# Designing a minibinder against an archaeal sterol carrier protein

The target is the sterol carrier protein of a Methanomassiliicoccales archaeon.

Target sequence: MEEKLKFPSEEWFDRYVEELNNSKEYAEAAKDWEGDFLYVITPDKNFDEEYVYYLDLYHGKVRDHYKVESRDAKQAEFMYIGKYENWRKMGEGKLDGMKAILTGKMKLKGNMTKAMRYTKAAAELTKASTRVPTLED

Starting binder: DEDERKAFNQFQREVERSLYKMFRRGFKQLKKQAKENGMSPEEVKKDMKEFLEIKREVRKIVVEVIEEHANNGDDDDDFDDFDDDQ

Predicted complex (target, then binder):
Amino acid sequence: MEEKLKFPSEEWFDRYVEELNNSKEYAEAAKDWEGDFLYVITPDKNFDEEYVYYLDLYHGKVRDHYKVESRDAKQAEFMYIGKYENWRKMGEGKLDGMKAILTGKMKLKGNMTKAMRYTKAAAELTKASTRVPTLED
Amino acid sequence: DEDERKAFNQFQREVERSLYKMFRRGFKQLKKQAKENGMSPEEVKKDMKEFLEIKREVRKIVVEVIEEHANNGDDDDDFDDFDDDQ
Repeated sequence: MEEKLKFPSEEWFDRYVEELNNSKEYAEAAKDWEGDFLYVITPDKNFDEEYVYYLDLYHGKVRDHYKVESRDAKQAEFMYIGKYENWRKMGEGKLDGMKAILTGKMKLKGNMTKAMRYTKAAAELTKASTRVPTLED
Repeated sequence: DEDERKAFNQFQREVERSLYKMFRRGFKQLKKQAKENGMSPEEVKKDMKEFLEIKREVRKIVVEVIEEHANNGDDDDDFDDFDDDQ
């Protein structure tokens, strides 16, 4: 029986990383990827304080991951930024990561040309979040 | 009806604008990398070819987004596209 986890939290991201590291789809789609990310969850009416999480994505695995105090406290090659509501929609399978960028619901900072080469890997980054048992608001 | 058609047309224009901004940003980054890396003309040609292939793949996703919107009567409460292009 799986315990539901609060998003965002370190426990939620521990499980997210577990899902990614066990994903054969991600391992294959991202096998040549080298680049780290800050996931930035920005406030909205249901979420008061910006939450920032670091992930080192390397050859189809997450090598390192942890909560960061602010988006300015850590340098990463990419930032993926959006309001809490949009992050929740992605974790519920209601919003795809690349489609979120195209519709202005999420922002990607970094080398867009590099990121666009890995659309299948990006899709699995989102799909993995749907597999984390998440507490409802 | 006319209000739904206008809303759909606006949505389509915003998605197309997002694609345009994405492509323009990608092209600027290719040029910057070519200069920083001292790339030969052949290397530049190869990178441009790859970039065009990527554009075609992203275009397929844009088609999906537009079709999903047409079928759904979406929940698009936040279409604020930031103006933070370089």

All structures here are computed, and each reported effect rests on a prediction of the interface, with nothing measured.

## The helices and their edges

Q: True or false: F51M/I54T is predicted to cost the binder some of its binding.

A: False; predicted binding is about the same, and the starting binder remains the working design. In helix 2, Met51 keeps phenylalanine's contact with target Met116 and adds Thr113, while the shorter Thr54 holds target Met116 but lets go of Arg117. These changes may roughly offset each other.

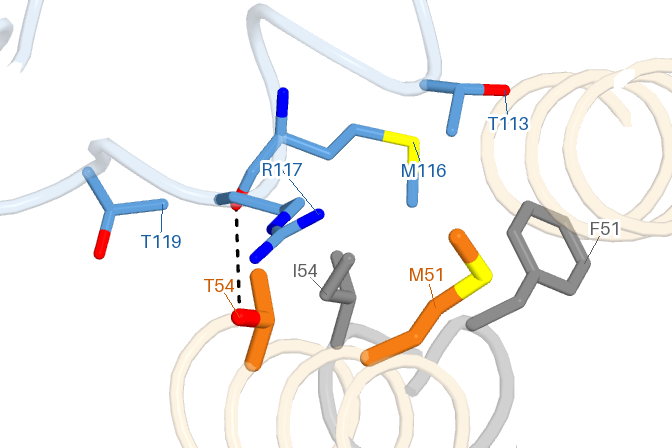
F51M/I54T near target Thr113, Met116 and Arg117, with old side chains gray, new ones orange and target residues blue. Throughout, dashed lines are the polar contacts of just the one model drawn; a bond that most other predictions lack is treated as absent in the text.

Q: Is complex formation predicted to be favoured or disfavoured by E68A/D75R/F79Y?

A: Strongly disfavoured, and the variant is dropped. In the working design, Glu68 of helix 2 forms a salt bridge with target Lys99, loop residue Phe79 rests on target Thr103, and Asp75 has no stable partner. Removing the acid or adding a hydroxyl to the ring could be responsible, but the variant cannot be placed reliably enough to tell.

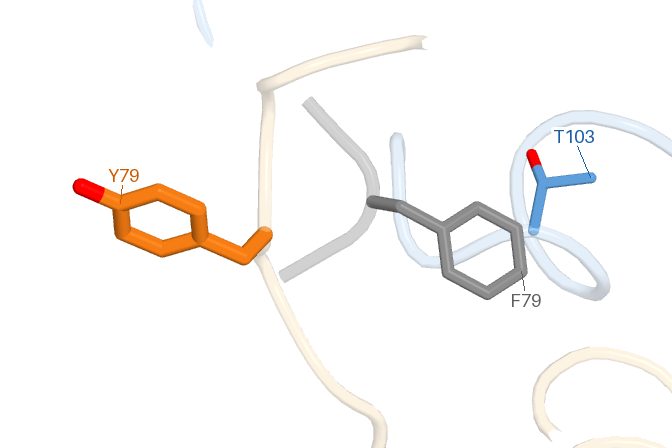
F79Y beside target Thr103.

Q: Does the model tolerate Q29D/V62A without loss of affinity?

A: Yes, predicted affinity even improves, and this becomes the working design. In helix 1, Asp29 keeps glutamine's contact with target Asn111 and its hydrogen bond to the Met112 backbone, but loses the bond to Gly110. In helix 2, Ala62 only grazes target Leu102, which valine pressed against. These thinner contacts do not explain the gain.

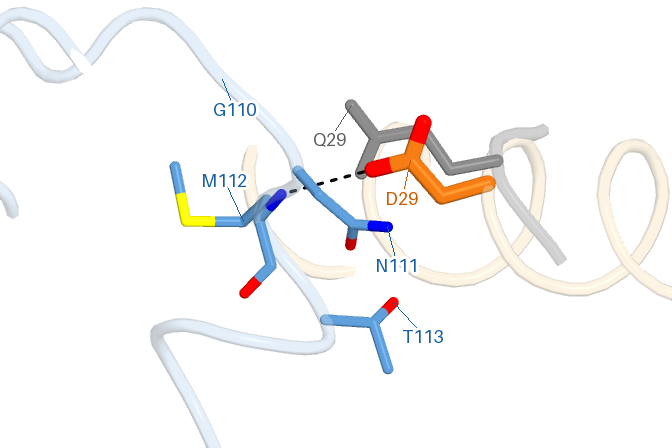
Q29D beside target Gly110, Asn111 and Met112.

Q: True or false: V15F/S18F would weaken predicted binding.

A: True, severely, so it is discarded. In the working design's helix 1, Val15 brushes target Leu102, while Ser18 lies against it and hydrogen-bonds to its backbone. Phenylalanine has no hydroxyl for that bond, and the rings may crowd the site, though no dependable model of the complex shows this.

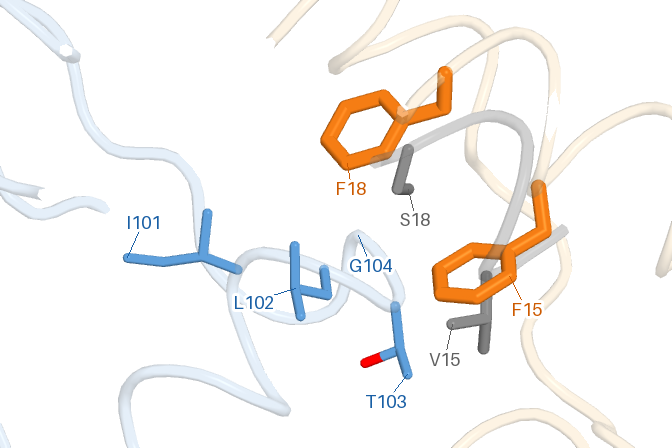
V15F/S18F near target Ile101, Leu102 and Thr103.

Q: Do the calculations favour or disfavour the complex with L30V/E68D?

A: They disfavour it, and the working design stands. Asp68 preserves the salt bridge to target Lys99, but Val30 in helix 1 loses leucine's hold on target Thr113. Valine's shorter reach is a plausible cause, although the shorter acid may contribute.

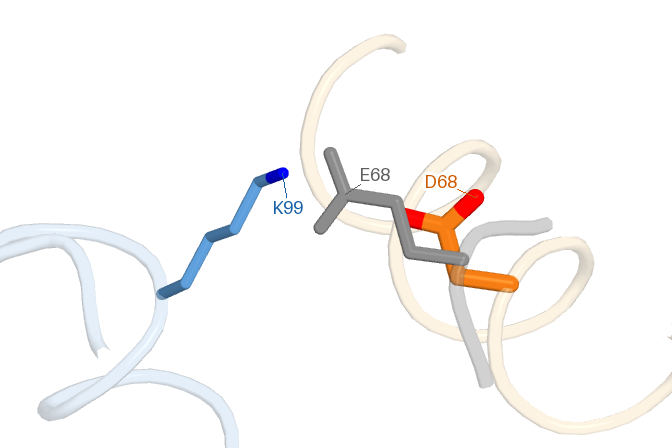
E68D beside target Lys99.

## The loop and the helix margins

Q: Is I54N/D78A tolerated without loss of predicted affinity?

A: Yes, predicted affinity improves greatly, and both mutations are carried forward. Asn54 lies against target Met116 and Arg117 as isoleucine did, and binder Lys55 now reaches Met116 too. In the binder's loop, Asp78 had no lasting contact, whereas Ala78 settles against target Thr103 and Lys105. Shedding a charge may let the loop lie closer, but the mutations' shares cannot be separated.

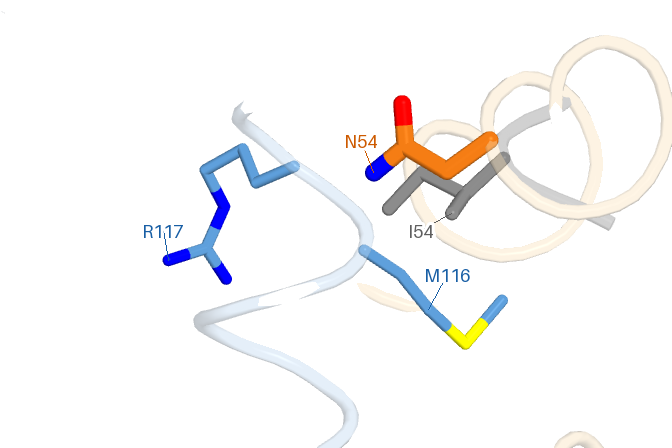
I54N beside target Met116 and Arg117.

Q: True or false: Q33D/D77N/D80E costs the binder some of its modelled binding.

A: False; it gains predicted binding and becomes the working design. Asp33 in helix 1 turns a glancing contact with target Asn111 into a hydrogen bond. Loop positions 77 and 80 were unengaged; now Asn77 skims target Lys105, while Glu80 lies against that lysine, hydrogen-bonds to target Asn86 and pairs backbones with Thr103. Binder Ala78 adds a backbone hydrogen bond to Lys105, and binder Phe82 meets target Ile81. Together these suggest a better seated loop.

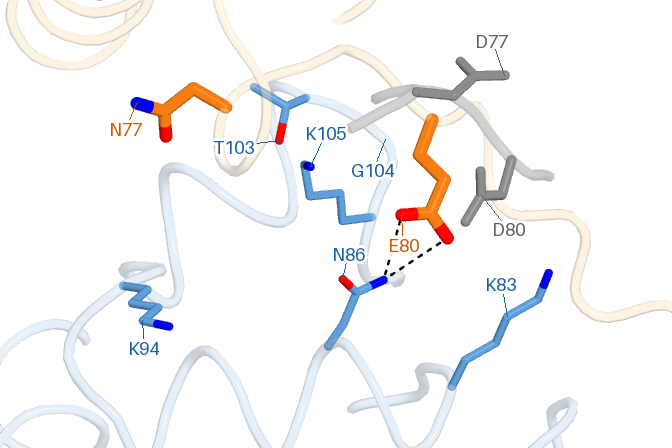
D77N/D80E near target Asn86, Thr103 and Lys105.

Q: Is the modelled complex favoured or disfavoured by E50Y/F79T?

A: Heavily disfavoured, so neither mutation is kept. Tyr50 in helix 2 still touches target Arg117 but cannot replace glutamate's salt bridge. Thr79 only skims target Thr103 and Gly104, where the phenyl ring sat firmly, and the backbone hydrogen bonds of binder Ala78 and Glu80 disappear. The ring may help hold its neighbours in place.

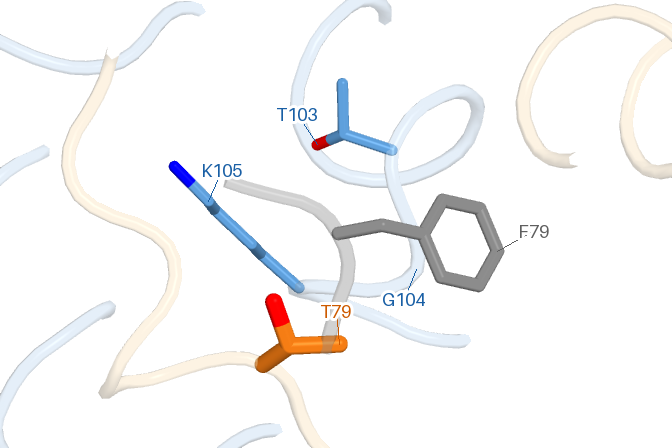
F79T near target Thr103, Gly104 and Lys105, with the old binder laid onto the new pose.

Q: Does predicted affinity survive F23L/L30I/D76K intact?

A: No, it falls, and the variant is set aside. In helix 1, Leu23 keeps the contact with target Met116, while Ile30 still touches target Thr113 but loses its backbone hydrogen bond there. In the loop, Lys76 gives up aspartate's salt bridge to target Lys89. That charge reversal could matter, as could isoleucine, which like valine suits a helix less well than leucine.

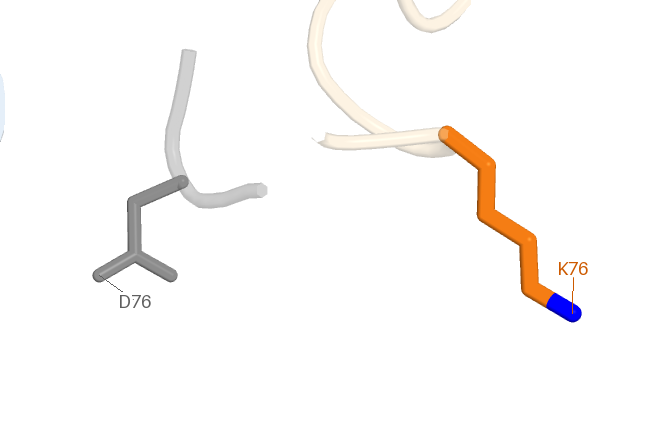
D76K, with the old binder laid onto the new pose and no target residue close enough to draw.

Q: True or false: K32R/D85P is expected to reduce binding.

A: False; predicted binding is roughly retained, and the working design is unchanged. Neither original residue holds the target steadily. Arg32 in helix 1 just reaches target Asn111, and Pro85 in the loop stays free. Binder Gly26 and Leu30 lose backbone hydrogen bonds to target Thr113, apparently at little net cost.

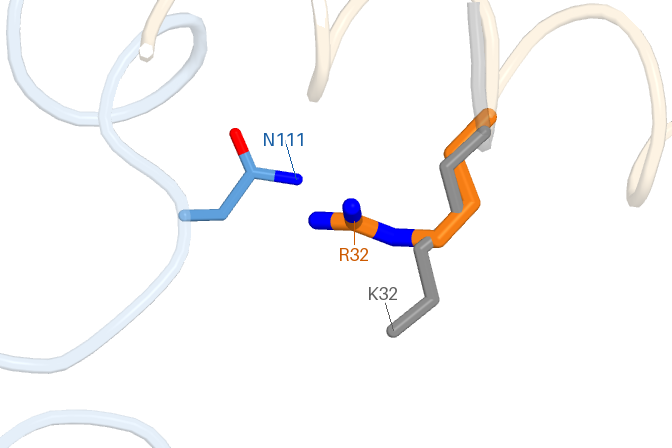
K32R beside target Asn111.

## Around target Lys99, Leu102 and Met116

Q: Is complex formation computed to be favoured or disfavoured by V58I/D76I?

A: Disfavoured, and it is not adopted. Ile58 in helix 2 keeps valine's contacts with target Leu102 and Met116 and adds Thr119. Ile76, being uncharged, forfeits the salt bridge to target Lys89. Both replacements of Asp76 so far accompany weaker predictions, which points toward that bridge.

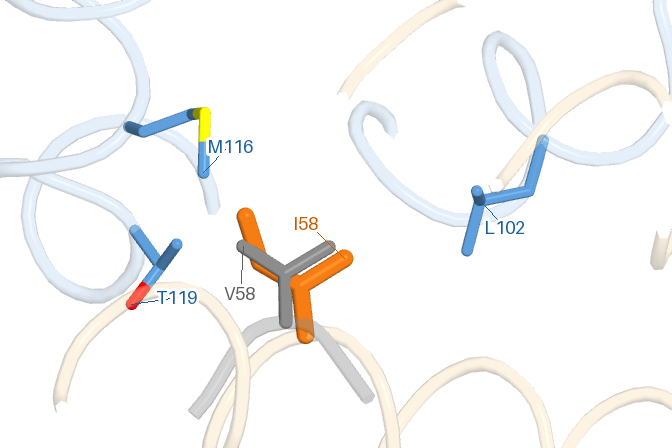
V58I among target Leu102, Met116 and Thr119.

Q: Is V65E/E68Q tolerated with no drop in predicted affinity?

A: No, the predicted loss is large, and the working design stays. In helix 2, Glu65 touches target Lys99 as valine did and also Thr103, but forms no salt bridge. Gln68 trades its bridge to Lys99 for a neutral hydrogen bond. Binder Ala78, Glu80 and Phe82 also lose contacts, so a polar group near target Thr103 may unsettle the loop.

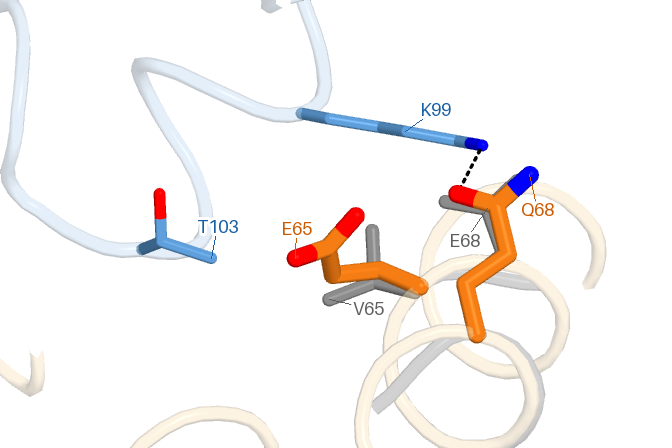
V65E/E68Q beside target Lys99 and Thr103.

Q: True or false: the model has S18E/V58I giving up some binding.

A: False; predicted binding holds about level, and the variant is not taken up. Glu18 stays against target Leu102 without serine's hydrogen bonds to the Ile101 and Leu102 backbone, so those bonds appear dispensable here. Ile58 again adds target Thr119. Unless the effects cancel, this suggests D76I was the costlier half of V58I/D76I.

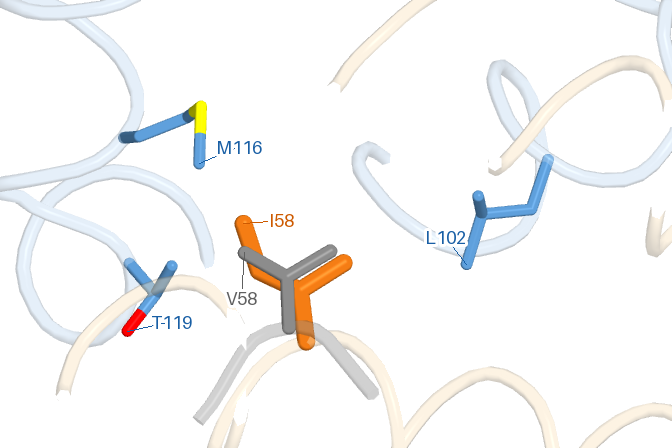
V58I near target Leu102, Met116 and Thr119.

Q: Does L19F/V65H favour or disfavour the predicted complex?

A: It disfavours it sharply and is discarded. Phe19 in helix 1 keeps leucine's contact with target Leu102, and His65 keeps target Lys99 while adding Thr103. Farther along helix 1, Phe23 leaves target Met116 and Leu30 leaves target Thr113. The bulkier side chains may lever that helix away.

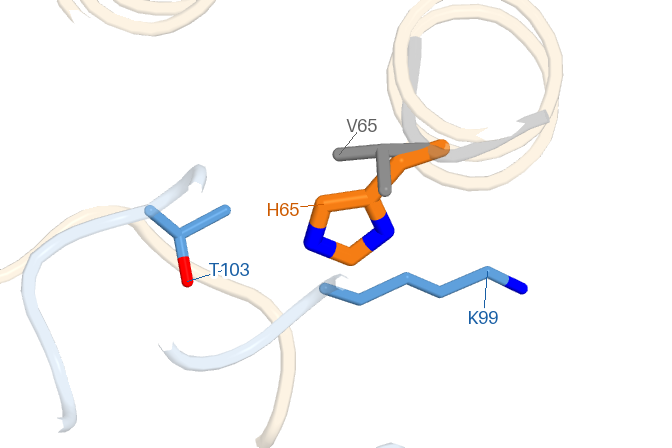
V65H beside target Lys99 and Thr103.

Q: Can the binder take M22T/D81A without losing computed affinity?

A: No, computed affinity drops steeply, and the working design remains. Met22 in helix 1 spans target Met98, Ile101, Leu102, Met112 and Met116, whereas Thr22 retains only Met112. Loop position 81 touches the target lightly as either aspartate or alanine. The likeliest cause is that short, polar threonine leaves this hydrophobic patch unfilled.

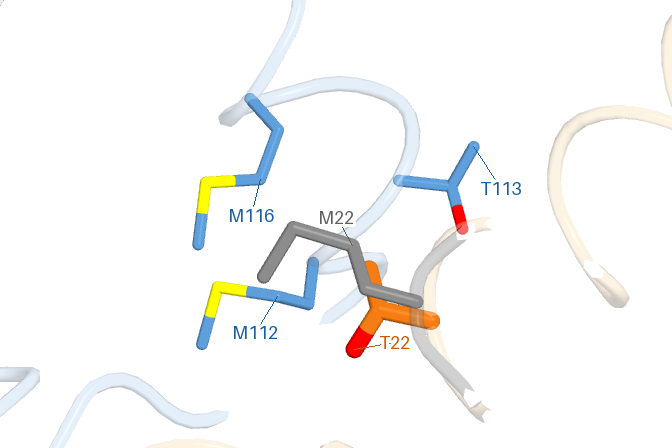
M22T near target Met112 and Met116, with the old binder laid onto the new pose.

Q: True or false: F11H/V15T/N77Q lowers predicted binding.

A: True, by a wide margin, so it is not kept. In helix 1, the more polar His11 and Thr15 lose their predecessors' light contacts around target Leu102 and Thr103. Gln77 still skims target Lys105 and now also Asn86 and Lys89, while binder Asp76 loses its salt bridge and Ala78 its backbone hydrogen bond. The loop may be displaced, but no single mutation can be blamed.

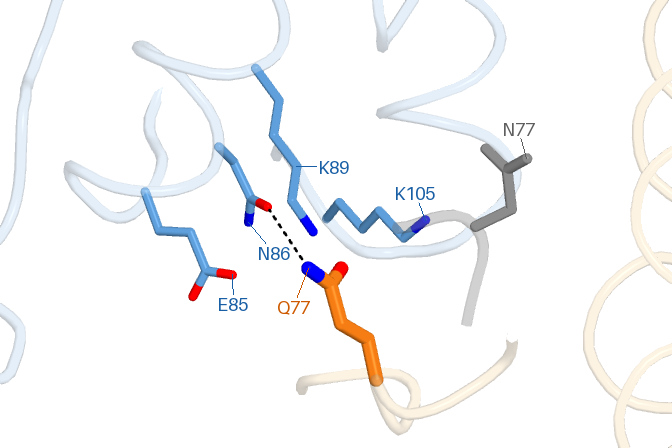
N77Q near target Asn86, Lys89 and Lys105, with the old binder laid onto the new pose.

## The whole interface

The best design carries Q29D/Q33D/I54N/V62A/D77N/D78A/D80E and is predicted to bind far better than the starting binder.

Final binder: DEDERKAFNQFQREVERSLYKMFRRGFKDLKKDAKENGMSPEEVKKDMKEFLENKREVRKIAVEVIEEHANNGDDDNAFEDFDDDQ

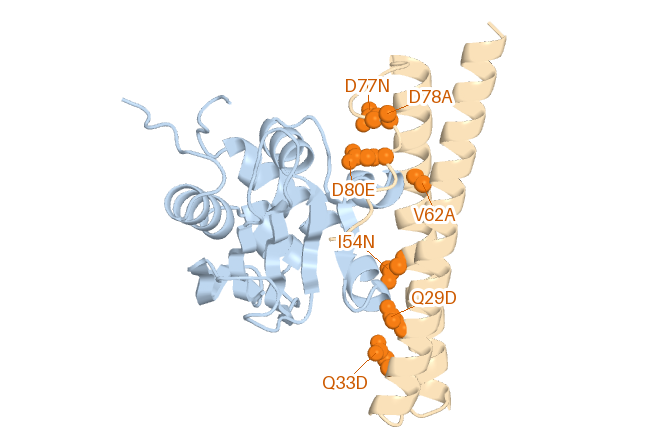
The final complex, with the target pale blue, the binder pale orange and side chains changed from the start as orange spheres.

The predictions favour a hydrophobic centre over target Met98, Leu102, Met112 and Met116. It is supplied by a long, flexible Met22 with Leu19, Phe23, Phe51, Val58 and Ile61 around it. At the edges, they favour Leu30 against target Thr113, Asp29 and Asp33 beside target Asn111, and Asn54 beside target Arg117.

They also favour acids facing the target's basic residues: Glu50 for Arg117, Glu64 and Glu68 for Lys99, and Asp76 for Lys89. The binder's loop does best lying along target Thr103 to Lys105, with a small Ala78, phenyl rings at 79 and 82, and a hydrogen-bonding Glu80.

Because the mutations came in groups, the cautions are inferences. The predictions argue against removing the acids at binder positions 50, 68 and 76, shortening Met22, or replacing Leu30 or Phe79. They also discourage new rings at 15, 18 and 19, and polar residues at 11, 15 and 65.